# Fitting a nanobody to a DUF1902 domain

The target is a DUF1902 domain-containing protein from an unclassified Afifella. Its site combines an exposed strand, greasy side chains and nearby glutamates, so a binder must replace the water around polar groups while also covering nonpolar surface. All structures and outcomes here come from computation rather than experiment.

Target sequence: MTESSTHSIEITADWDPEARVWVAVSEDVPGLVVEARSVDTLVAEIEALIPQLLRANGHHSDAPAGIEYHLTAHVRSTLSAAA

Starting nanobody: QVQLQESGGGLVMTGGSLRLSCAVSGRTDSVYAMAWFRQAPGKEREFVSGMSWSSGYTYSADSVKDRFTISRDKTKNTVYLQMNSLKPEDTAVYYCAAAKKSRFILLGVESEYDYWGQGTQVTVSS

Predicted starting complex, target first:
Amino acid sequence: MTESSTHSIEITADWDPEARVWVAVSEDVPGLVVEARSVDTLVAEIEALIPQLLRANGHHSDAPAGIEYHLTAHVRSTLSAAA
Amino acid sequence: QVQLQESGGGLVMTGGSLRLSCAVSGRTDSVYAMAWFRQAPGKEREFVSGMSWSSGYTYSADSVKDRFTISRDKTKNTVYLQMNSLKPEDTAVYYCAAAKKSRFILLGVESEYDYWGQGTQVTVSS
């Protein structure tokens, strides 16, 4: 296999203030939803899923150098302080 | 201990529309995701559309994503499937499914879902 083995997965996480969890999704892995109470846990869950994500996308190449992922986390909040 | 009851199925002409409902009862606080699956005679059950219950993130199969829309009403504990531009190949028994709380889910994977309704028949005639 002479094709590049590096594949970048874009993952976006948003804080859900009602559920009090981070919710991570990816257009590169349709249908994936990961929820975690902290970014550290979110990262751990994503990294545990990487081998499964490789196989789900049909990549059966031996030992790719690795899968790169980008996690972008957003918090949108409104402060009620007198402004 | 989640109970699911589908409704809204029936006979509709090609090009028509239909809205399915799925009432969720029991331990509704344990539901993490909801989905619709369908099974045509002689075929494997296949994913149609699903959503995260808390965040509202949705994902639909490519064959229906421009025509079907999943939605929810948290106050009624109800999930809907709006089906537009129906085709004969959409004829199937449609099942509502729910997944228990989990750290992650692949919305399109049948084995992720723990609770299932009994199904509602949708028939699309030429």
């Amino acid at each position: 296999m002479t094709e590049s083995s590096t594949h970048s997965i874009e993952i976006t996480a948003d804080w859900d203030p009602e559920a009090r969890v981070w919710v991570a999704v990816s257009e590169d892995v349709p249908g994936l939803v990961v929820e975690a109470r902290s970014v550290d846990t979110l990262v751990a869950e994503i990294e545990a899923l990487i081998p499964q994500l490789l196989r789900a996308n049909g990549h059966h190449s031996d030992a790719p150098a690795g899968i790169e992922y980008h996690l972008t986390a957003h918090v949108r909040s409104t402060l009620s302080a007198a402004a | 201990q989640v109970q699911l009851q589908e409704s809204g199925g029936g006979l509709v002409m090609t090009g028509g529309s239909l809205r399915l409902s799925c009432a969720v009862s029991g331990r509704t606080d344990s539901v993490y995701a909801m989905a619709w699956f369908r099974q045509a005679p002689g075929k494997e059950r296949e994913f149609v559309s699903g959503m995260s219950w808390s965040s509202g993130y949705t994902y639909s199969a490519d064959s229906v994503k421009d025509r079907f829309t999943i939605s929810r009403d948290k106050t009624k504990n109800t999930v809907y499937l709006q089906m537009n531009s129906l085709k004969p190949e959409d004829t199937a028994v449609y099942y509502c499914a729910a997944a228990k709380k989990s750290r992650f889910i692949l919305l399109g994977v049948e084995s992720e879902y723990d609770y299932w309704g009994q199904g509602t028949q949708v028939t699309v005639s030429s």

Numbering runs sequentially along each chain, not by an antibody scheme. At the start, the binder's CDR3 pairs backbone to backbone with target Gly31, Val33 and Glu35, while CDR2 lies across the neighbouring strand surface. Each mutant is compared with the parent, the best design so far.

## The CDR2 face and its CDR3 neighbours

Binder Tyr57 rests on target Val25 and Val33, and binder Tyr59 on target Pro30 and Gly31. Is Y57E/Y59K likely to reinforce the interaction? No, it is predicted to undermine it severely. The mutant cannot be placed reliably, so its contacts are unknown, but charges are plausibly poor substitutes for rings on this nonpolar surface.

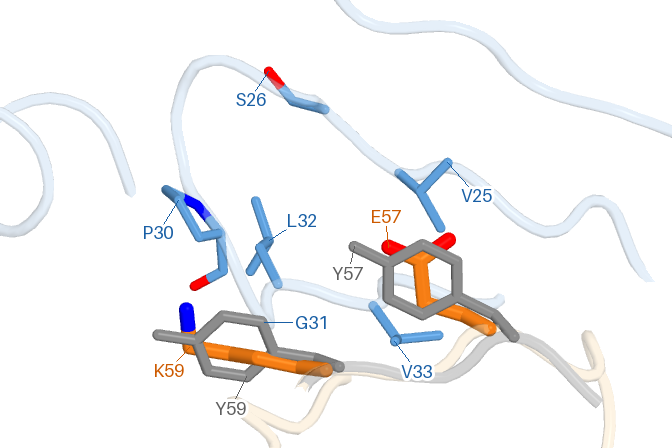
Y57E/Y59K is laid onto the parent's pose near target Val25, Pro30, Gly31 and Val33, with old side chains gray, new ones orange and target residues blue. Only one of the repeated predictions is pictured each time, with dashes for its possible hydrogen bonds; only those that persist from model to model count as bonds in the text.

Binder Leu107 covers target Gly31 and Val33 and makes a backbone hydrogen bond with Gly31, which Tyr59 also touches. Does Y59L/L107S gain or lose predicted affinity? It loses affinity. Again the pose is uncertain. Both mutations shrink side chains around Gly31, which may leave this patch poorly covered.

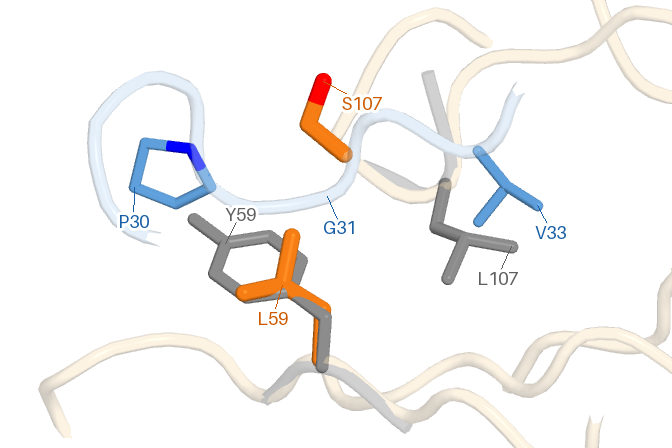
Y59L/L107S is laid onto the parent's pose beside target Pro30, Gly31 and Val33.

Binder Ser54 hydrogen-bonds to target Glu35, while binder Gly108 has no steady contact. Is S54R/G108N predicted to be a stronger binder? Yes, stronger, and it becomes the parent. Arg54 reaches target Ala19 and Val21 and hydrogen-bonds to the Ala19 backbone, despite the like charge of target Arg37 nearby. Asn108 bonds to the backbone of target Pro30, and binder Ser55 leaves Val23 to bond with Glu35. The wider polar network may explain the gain, but neither mutation can be credited alone.

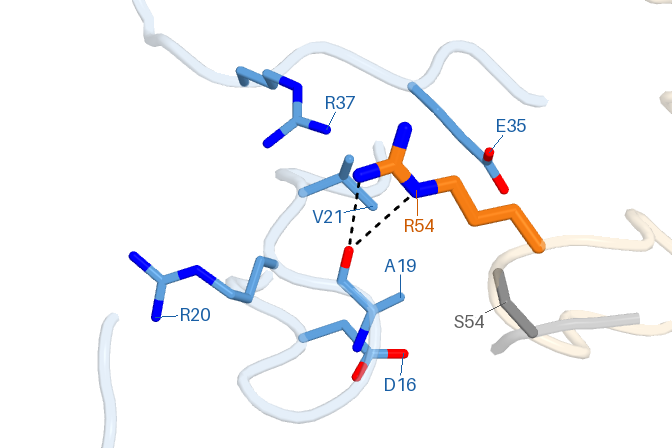
S54R is shown near target Ala19, Val21, Glu35 and Arg37.

Binder Tyr57 lies against target Val25 and Val33. Does Y57H bind more tightly than the parent in the model? No, about as tightly, so the parent stays. His57 touches both valines and Val23, suggesting that a smaller flat ring can do the same job.

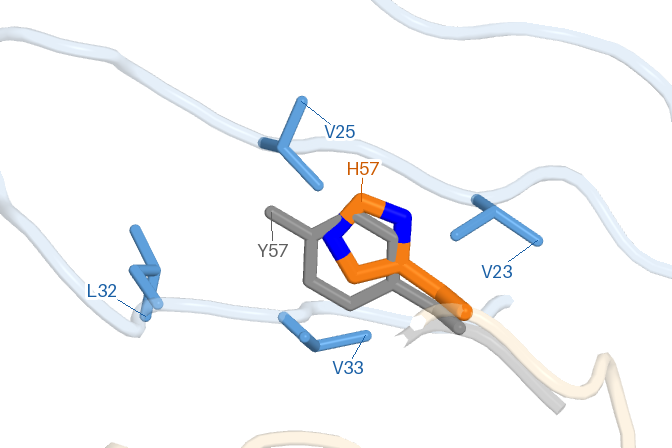
Y57H is shown with target Val23, Val25 and Val33.

## Between strand and helix

Binder Phe104 sits against target Leu32 and Val34 on the strand and Leu49 on the helix. Is F104W likely to reinforce the interaction? Yes, the predicted gain is large, and this mutant becomes the parent. Trp104 contacts Val34 and Leu49 and extends to Leu53. Its larger ring probably fills this hydrophobic groove more completely.

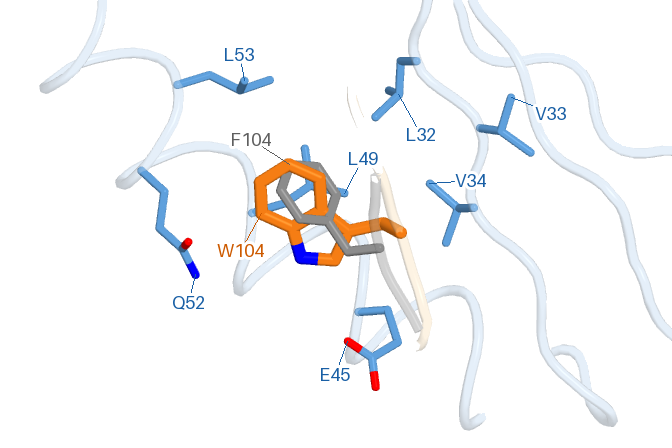
F104W is shown among target Leu32, Val34, Leu49 and Leu53.

## Around Glu35 and along the strand

Binder Ser55 hydrogen-bonds to target Glu35, and Tyr57 now spans target Val23, Val25 and Val33. Does S55L/Y57L gain or lose predicted affinity? It loses a great deal. Leu55 touches target Asp16, Val21, Val23 and Glu35 but cannot replace the hydroxyl's bond, and Leu57 reaches only Val33. Binder Ser52 loses its Glu35 bond, while Arg54 abandons Ala19 and Val21 for a salt bridge with Glu35. A disturbed polar network and thinner valine coverage may both contribute.

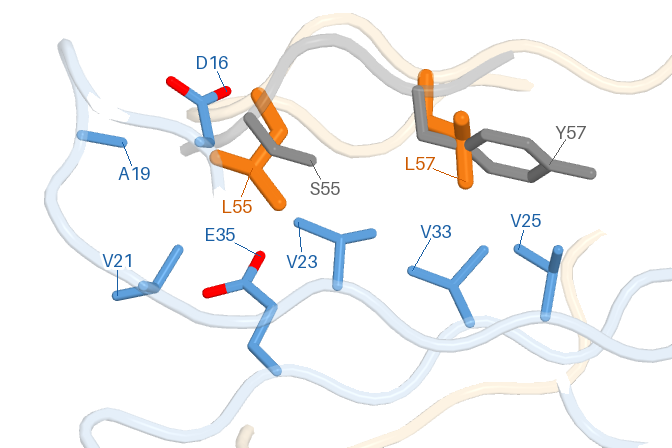
S55L/Y57L is shown near target Asp16, Val23, Val25, Val33 and Glu35.

Binder Tyr32, in CDR1, only grazes target Val33 and Glu35. Is Y32N predicted to be a stronger binder? No, it binds about as well. Asn32 makes no lasting contact, and Leu107 loses its packing against Gly31. The tyrosine apparently contributes little.

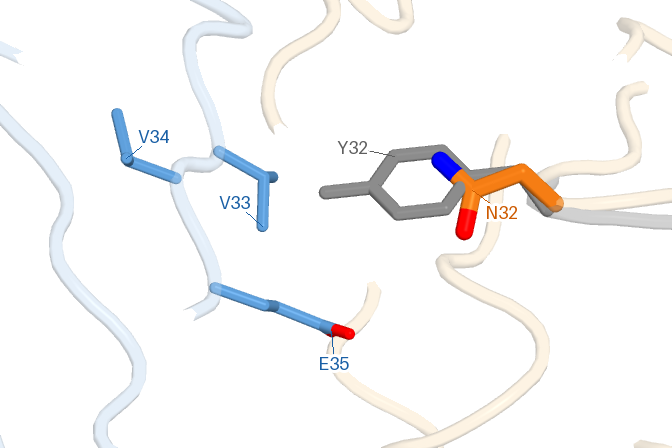
Y32N is shown near target Val33 and Glu35.

The parent still has Ser55 bonded to target Glu35 and Tyr57 over the target valines. Does S55R/Y57W bind more tightly in the model? No, far less tightly. Arg55 forms a salt bridge with target Asp16, but Ser52 and position 55 both lose their bonds to Glu35, and Arg54 again swings from Ala19 to Glu35. Trp57 misses Val23. New salt bridges seem unable to pay for the rearrangement.

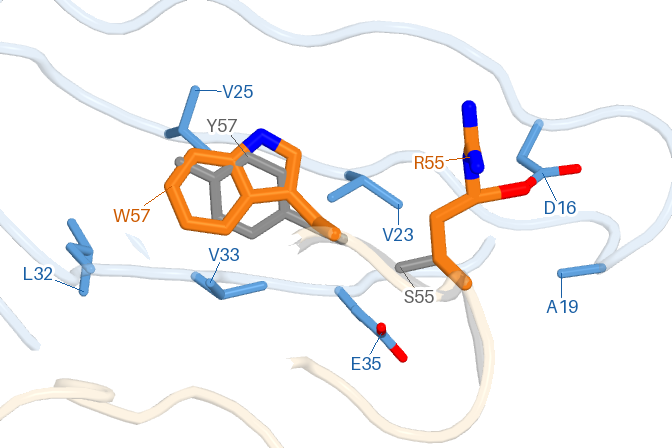
S55R/Y57W is shown near target Asp16, Val23, Val25, Val33 and Glu35.

Binder Leu106 contacts target Leu32 and Leu53, while Tyr32 brushes Val33 and Glu35. Is Y32F/L106M likely to reinforce the interaction? No, it probably leaves it as is. Phe32 leans on Glu35, and Met106 keeps both leucine contacts while adding target Val29 and Gly31. Arg54 loses its Ala19 bond. Flexible, nonpolar methionine appears to be an adequate substitute, though its extra contacts bring no net gain here.

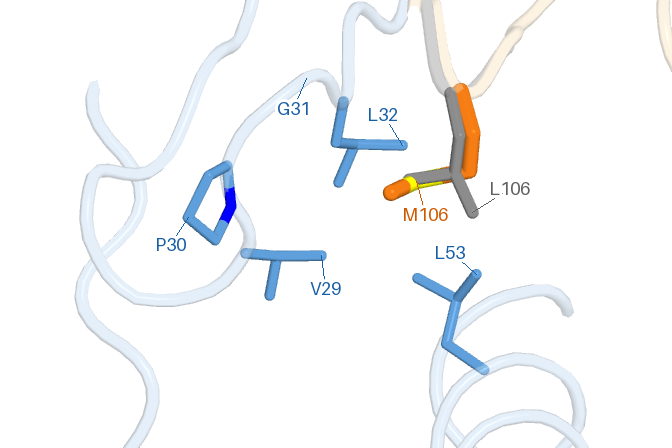
L106M is shown with target Val29, Gly31, Leu32 and Leu53.

Ser55 bonds to target Glu35, and Leu107 covers target Gly31 and Val33. Does S55N/L107I gain or lose predicted affinity? It loses heavily. Asn55 keeps a Glu35 bond and touches Val23, yet Arg54 once more leaves Ala19 and Val21 for Glu35. Ile107 retains the backbone bond to Gly31 but no longer packs against it. Crowding at 55, branching near the backbone at 107, or both could be responsible.

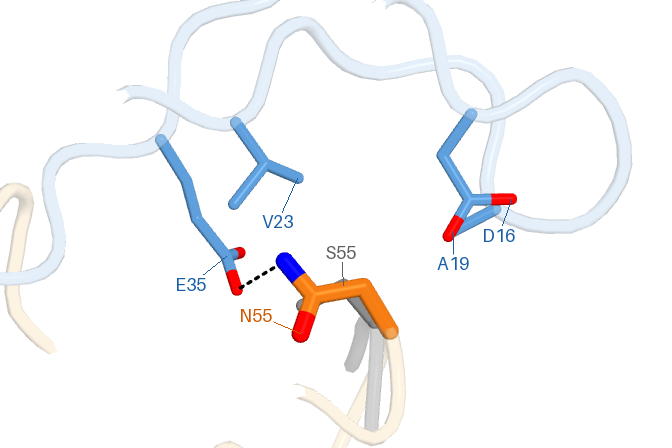
S55N is shown near target Asp16, Ala19, Val23 and Glu35.

Binder Ile105 pairs with the backbone of target Val33, and Leu106 meets target Leu32 and Leu53. Is I105A/L106V predicted to be a stronger binder? No, it is much weaker. Ala105 preserves the pairing, but Val106 loses both leucines and touches only Gly31. Backbone bonds probably need hydrophobic bulk around them, although the two truncations cannot be separated.

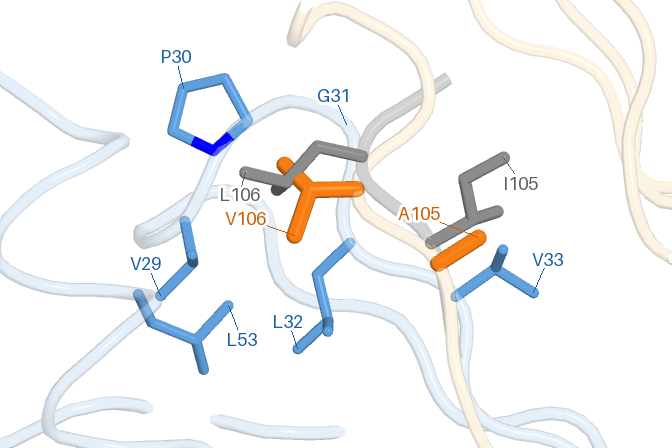
I105A/L106V is shown beside target Gly31, Leu32, Val33 and Leu53.

## The rim of the site

Tyr32 skims target Val33 and Glu35, and Asn108 now only brushes target Pro30 and Gly31. Does Y32W/N108F bind more tightly in the model? No, much less tightly. Trp32 settles against Val33 and Glu35 and Phe108 against Gly31, while Arg54 loses its Ala19 bond and Val21 contact. Either added bulk might shift the binder, but the contacts do not establish a cause.

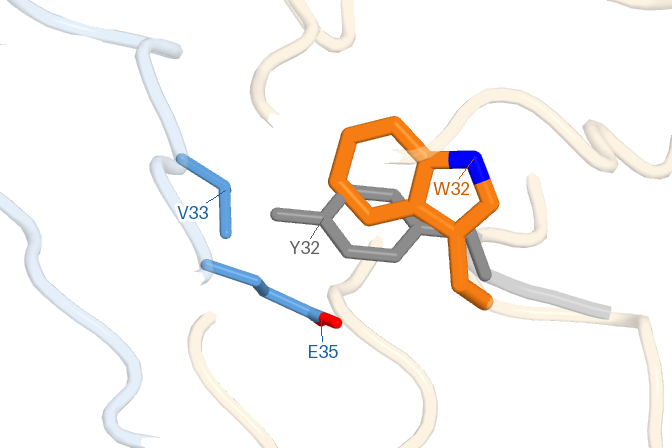
Y32W is shown near target Val33 and Glu35, with the parent laid onto the mutant's pose.

Arg54 bonds to the backbone of target Ala19 and touches Val21, close to Arg37, while Tyr57 covers the target valines. Is R54K/Y57H likely to reinforce the interaction? No, it is expected to change little. Lys54 merely touches Ala19, and His57 keeps the valine contacts. The arginine's hydrogen bond therefore seems dispensable.

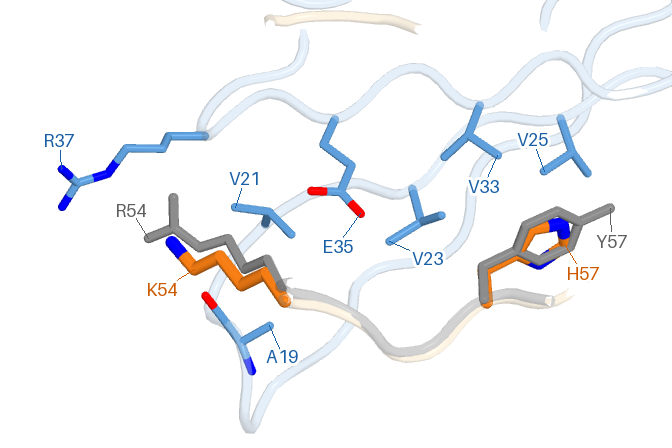
R54K/Y57H is shown near target Ala19, Val21, Val23, Val25 and Val33.

Leu107 lies over target Gly31 and Val33 and pairs with the Gly31 backbone. Does L107F gain or lose predicted affinity? It loses affinity. Phe107 keeps the same contacts, so they do not explain the drop. A rigid ring may simply fit less comfortably than leucine.

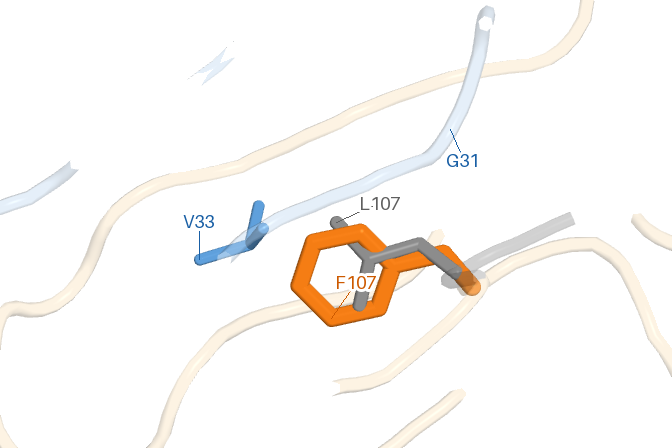
L107F is shown against target Gly31 and Val33.

Arg54 reaches target Ala19 and Val21, with the positive charge of Arg37 nearby. Is R54W predicted to be a stronger binder? No, it binds about as well. Trp54 rests against Val21, Glu35 and Arg37, while binder Tyr32 and the Ser55 backbone gain hydrogen bonds to Glu35. These gains and the relief of repulsion may offset the lost Ala19 bond and Leu107's lost packing on Gly31.

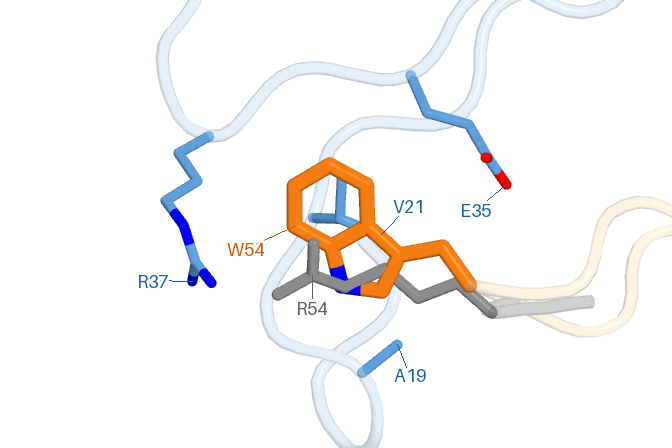
R54W is shown with target Ala19, Val21, Glu35 and Arg37.

The parent retains Arg54 beside target Ala19 and Val21, and Asn108 lightly against Pro30 and Gly31. Does R54Y/N108Y bind more tightly in the model? No, far less tightly. Tyr54 touches Ala19, and Tyr108 touches Gly31. Because 54 accepts lysine and tryptophan, and both mutants with a ring at 108 fare badly, suspicion falls on 108, though no mutant isolates it.

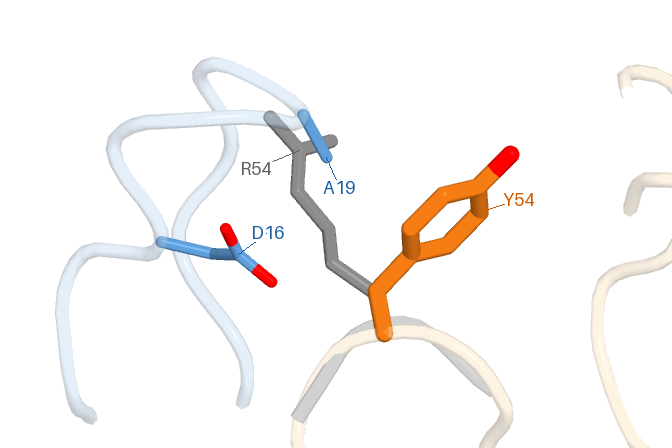
R54Y is shown near target Asp16 and Ala19, with the parent laid onto the mutant's pose.

Ser52 hydrogen-bonds to target Glu35, which Tyr32 only grazes, along with Val33. Is Y32F/S52T likely to reinforce the interaction? Yes, it is predicted to, and it becomes the parent. Thr52 keeps the bond and adds contact with Val33, plausibly through its methyl group. Phe32 leans on Glu35 and the Ser55 backbone bonds to it, while Leu107 loses its packing against Gly31. Y32F brought no gain alongside L106M, which points toward threonine without proving its role.

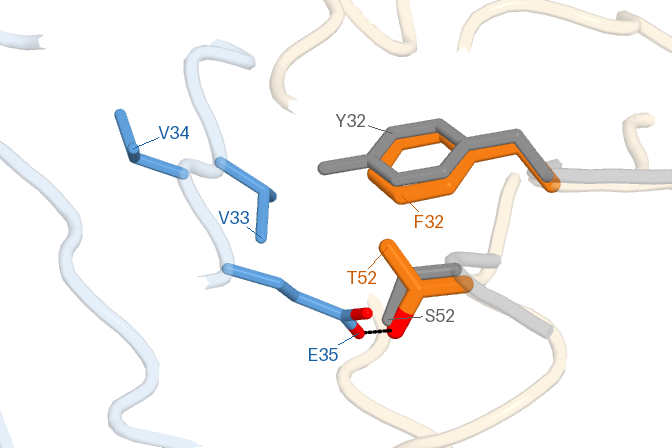
Y32F/S52T is shown beside target Val33, Val34 and Glu35.

## What this target wants

The best design carries Y32F/S52T/S54R/F104W/G108N. Its modelled interface is confident, and it is predicted to bind far better than the starting nanobody.

Final sequence: QVQLQESGGGLVMTGGSLRLSCAVSGRTDSVFAMAWFRQAPGKEREFVSGMTWRSGYTYSADSVKDRFTISRDKTKNTVYLQMNSLKPEDTAVYYCAAAKKSRWILLNVESEYDYWGQGTQVTVSS

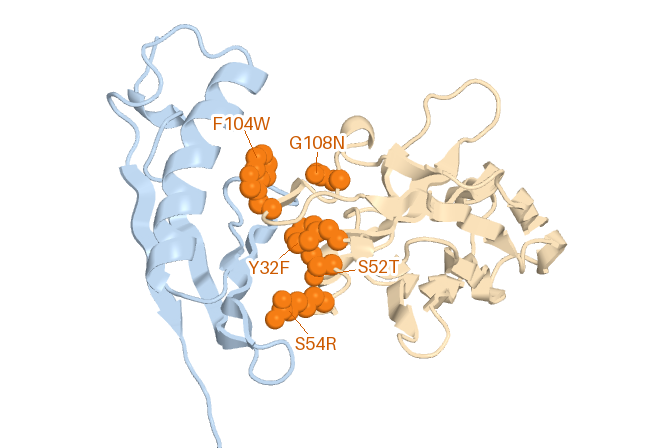
The final complex has the target pale blue, the binder pale orange and side chains that differ from the start as orange spheres.

The predictions favor a CDR3 whose residues 103, 105 and 107 pair with the backbone of target Glu35, Val33 and Gly31, with binder Arg103 also forming a salt bridge to target Glu45. Hydrophobic side chains support this pairing: tryptophan at 104 in the groove between strand and helix, isoleucine retained at 105, leucine or methionine at 106, and leucine at 107.

In CDR2, they favor small hydroxyl-bearing residues, Thr52 and Ser55, around target Glu35. Tyrosine or histidine at 57 covers the target valines, and Tyr59 is best kept over Pro30 and Gly31. Binder positions 32 and 54 are more permissive.

The predictions discourage charging 57 and 59 together, shortening 105 and 106 together, and putting phenylalanine at 107. Larger residues at 55 and rings at 108 also look risky, although each appears only alongside another mutation.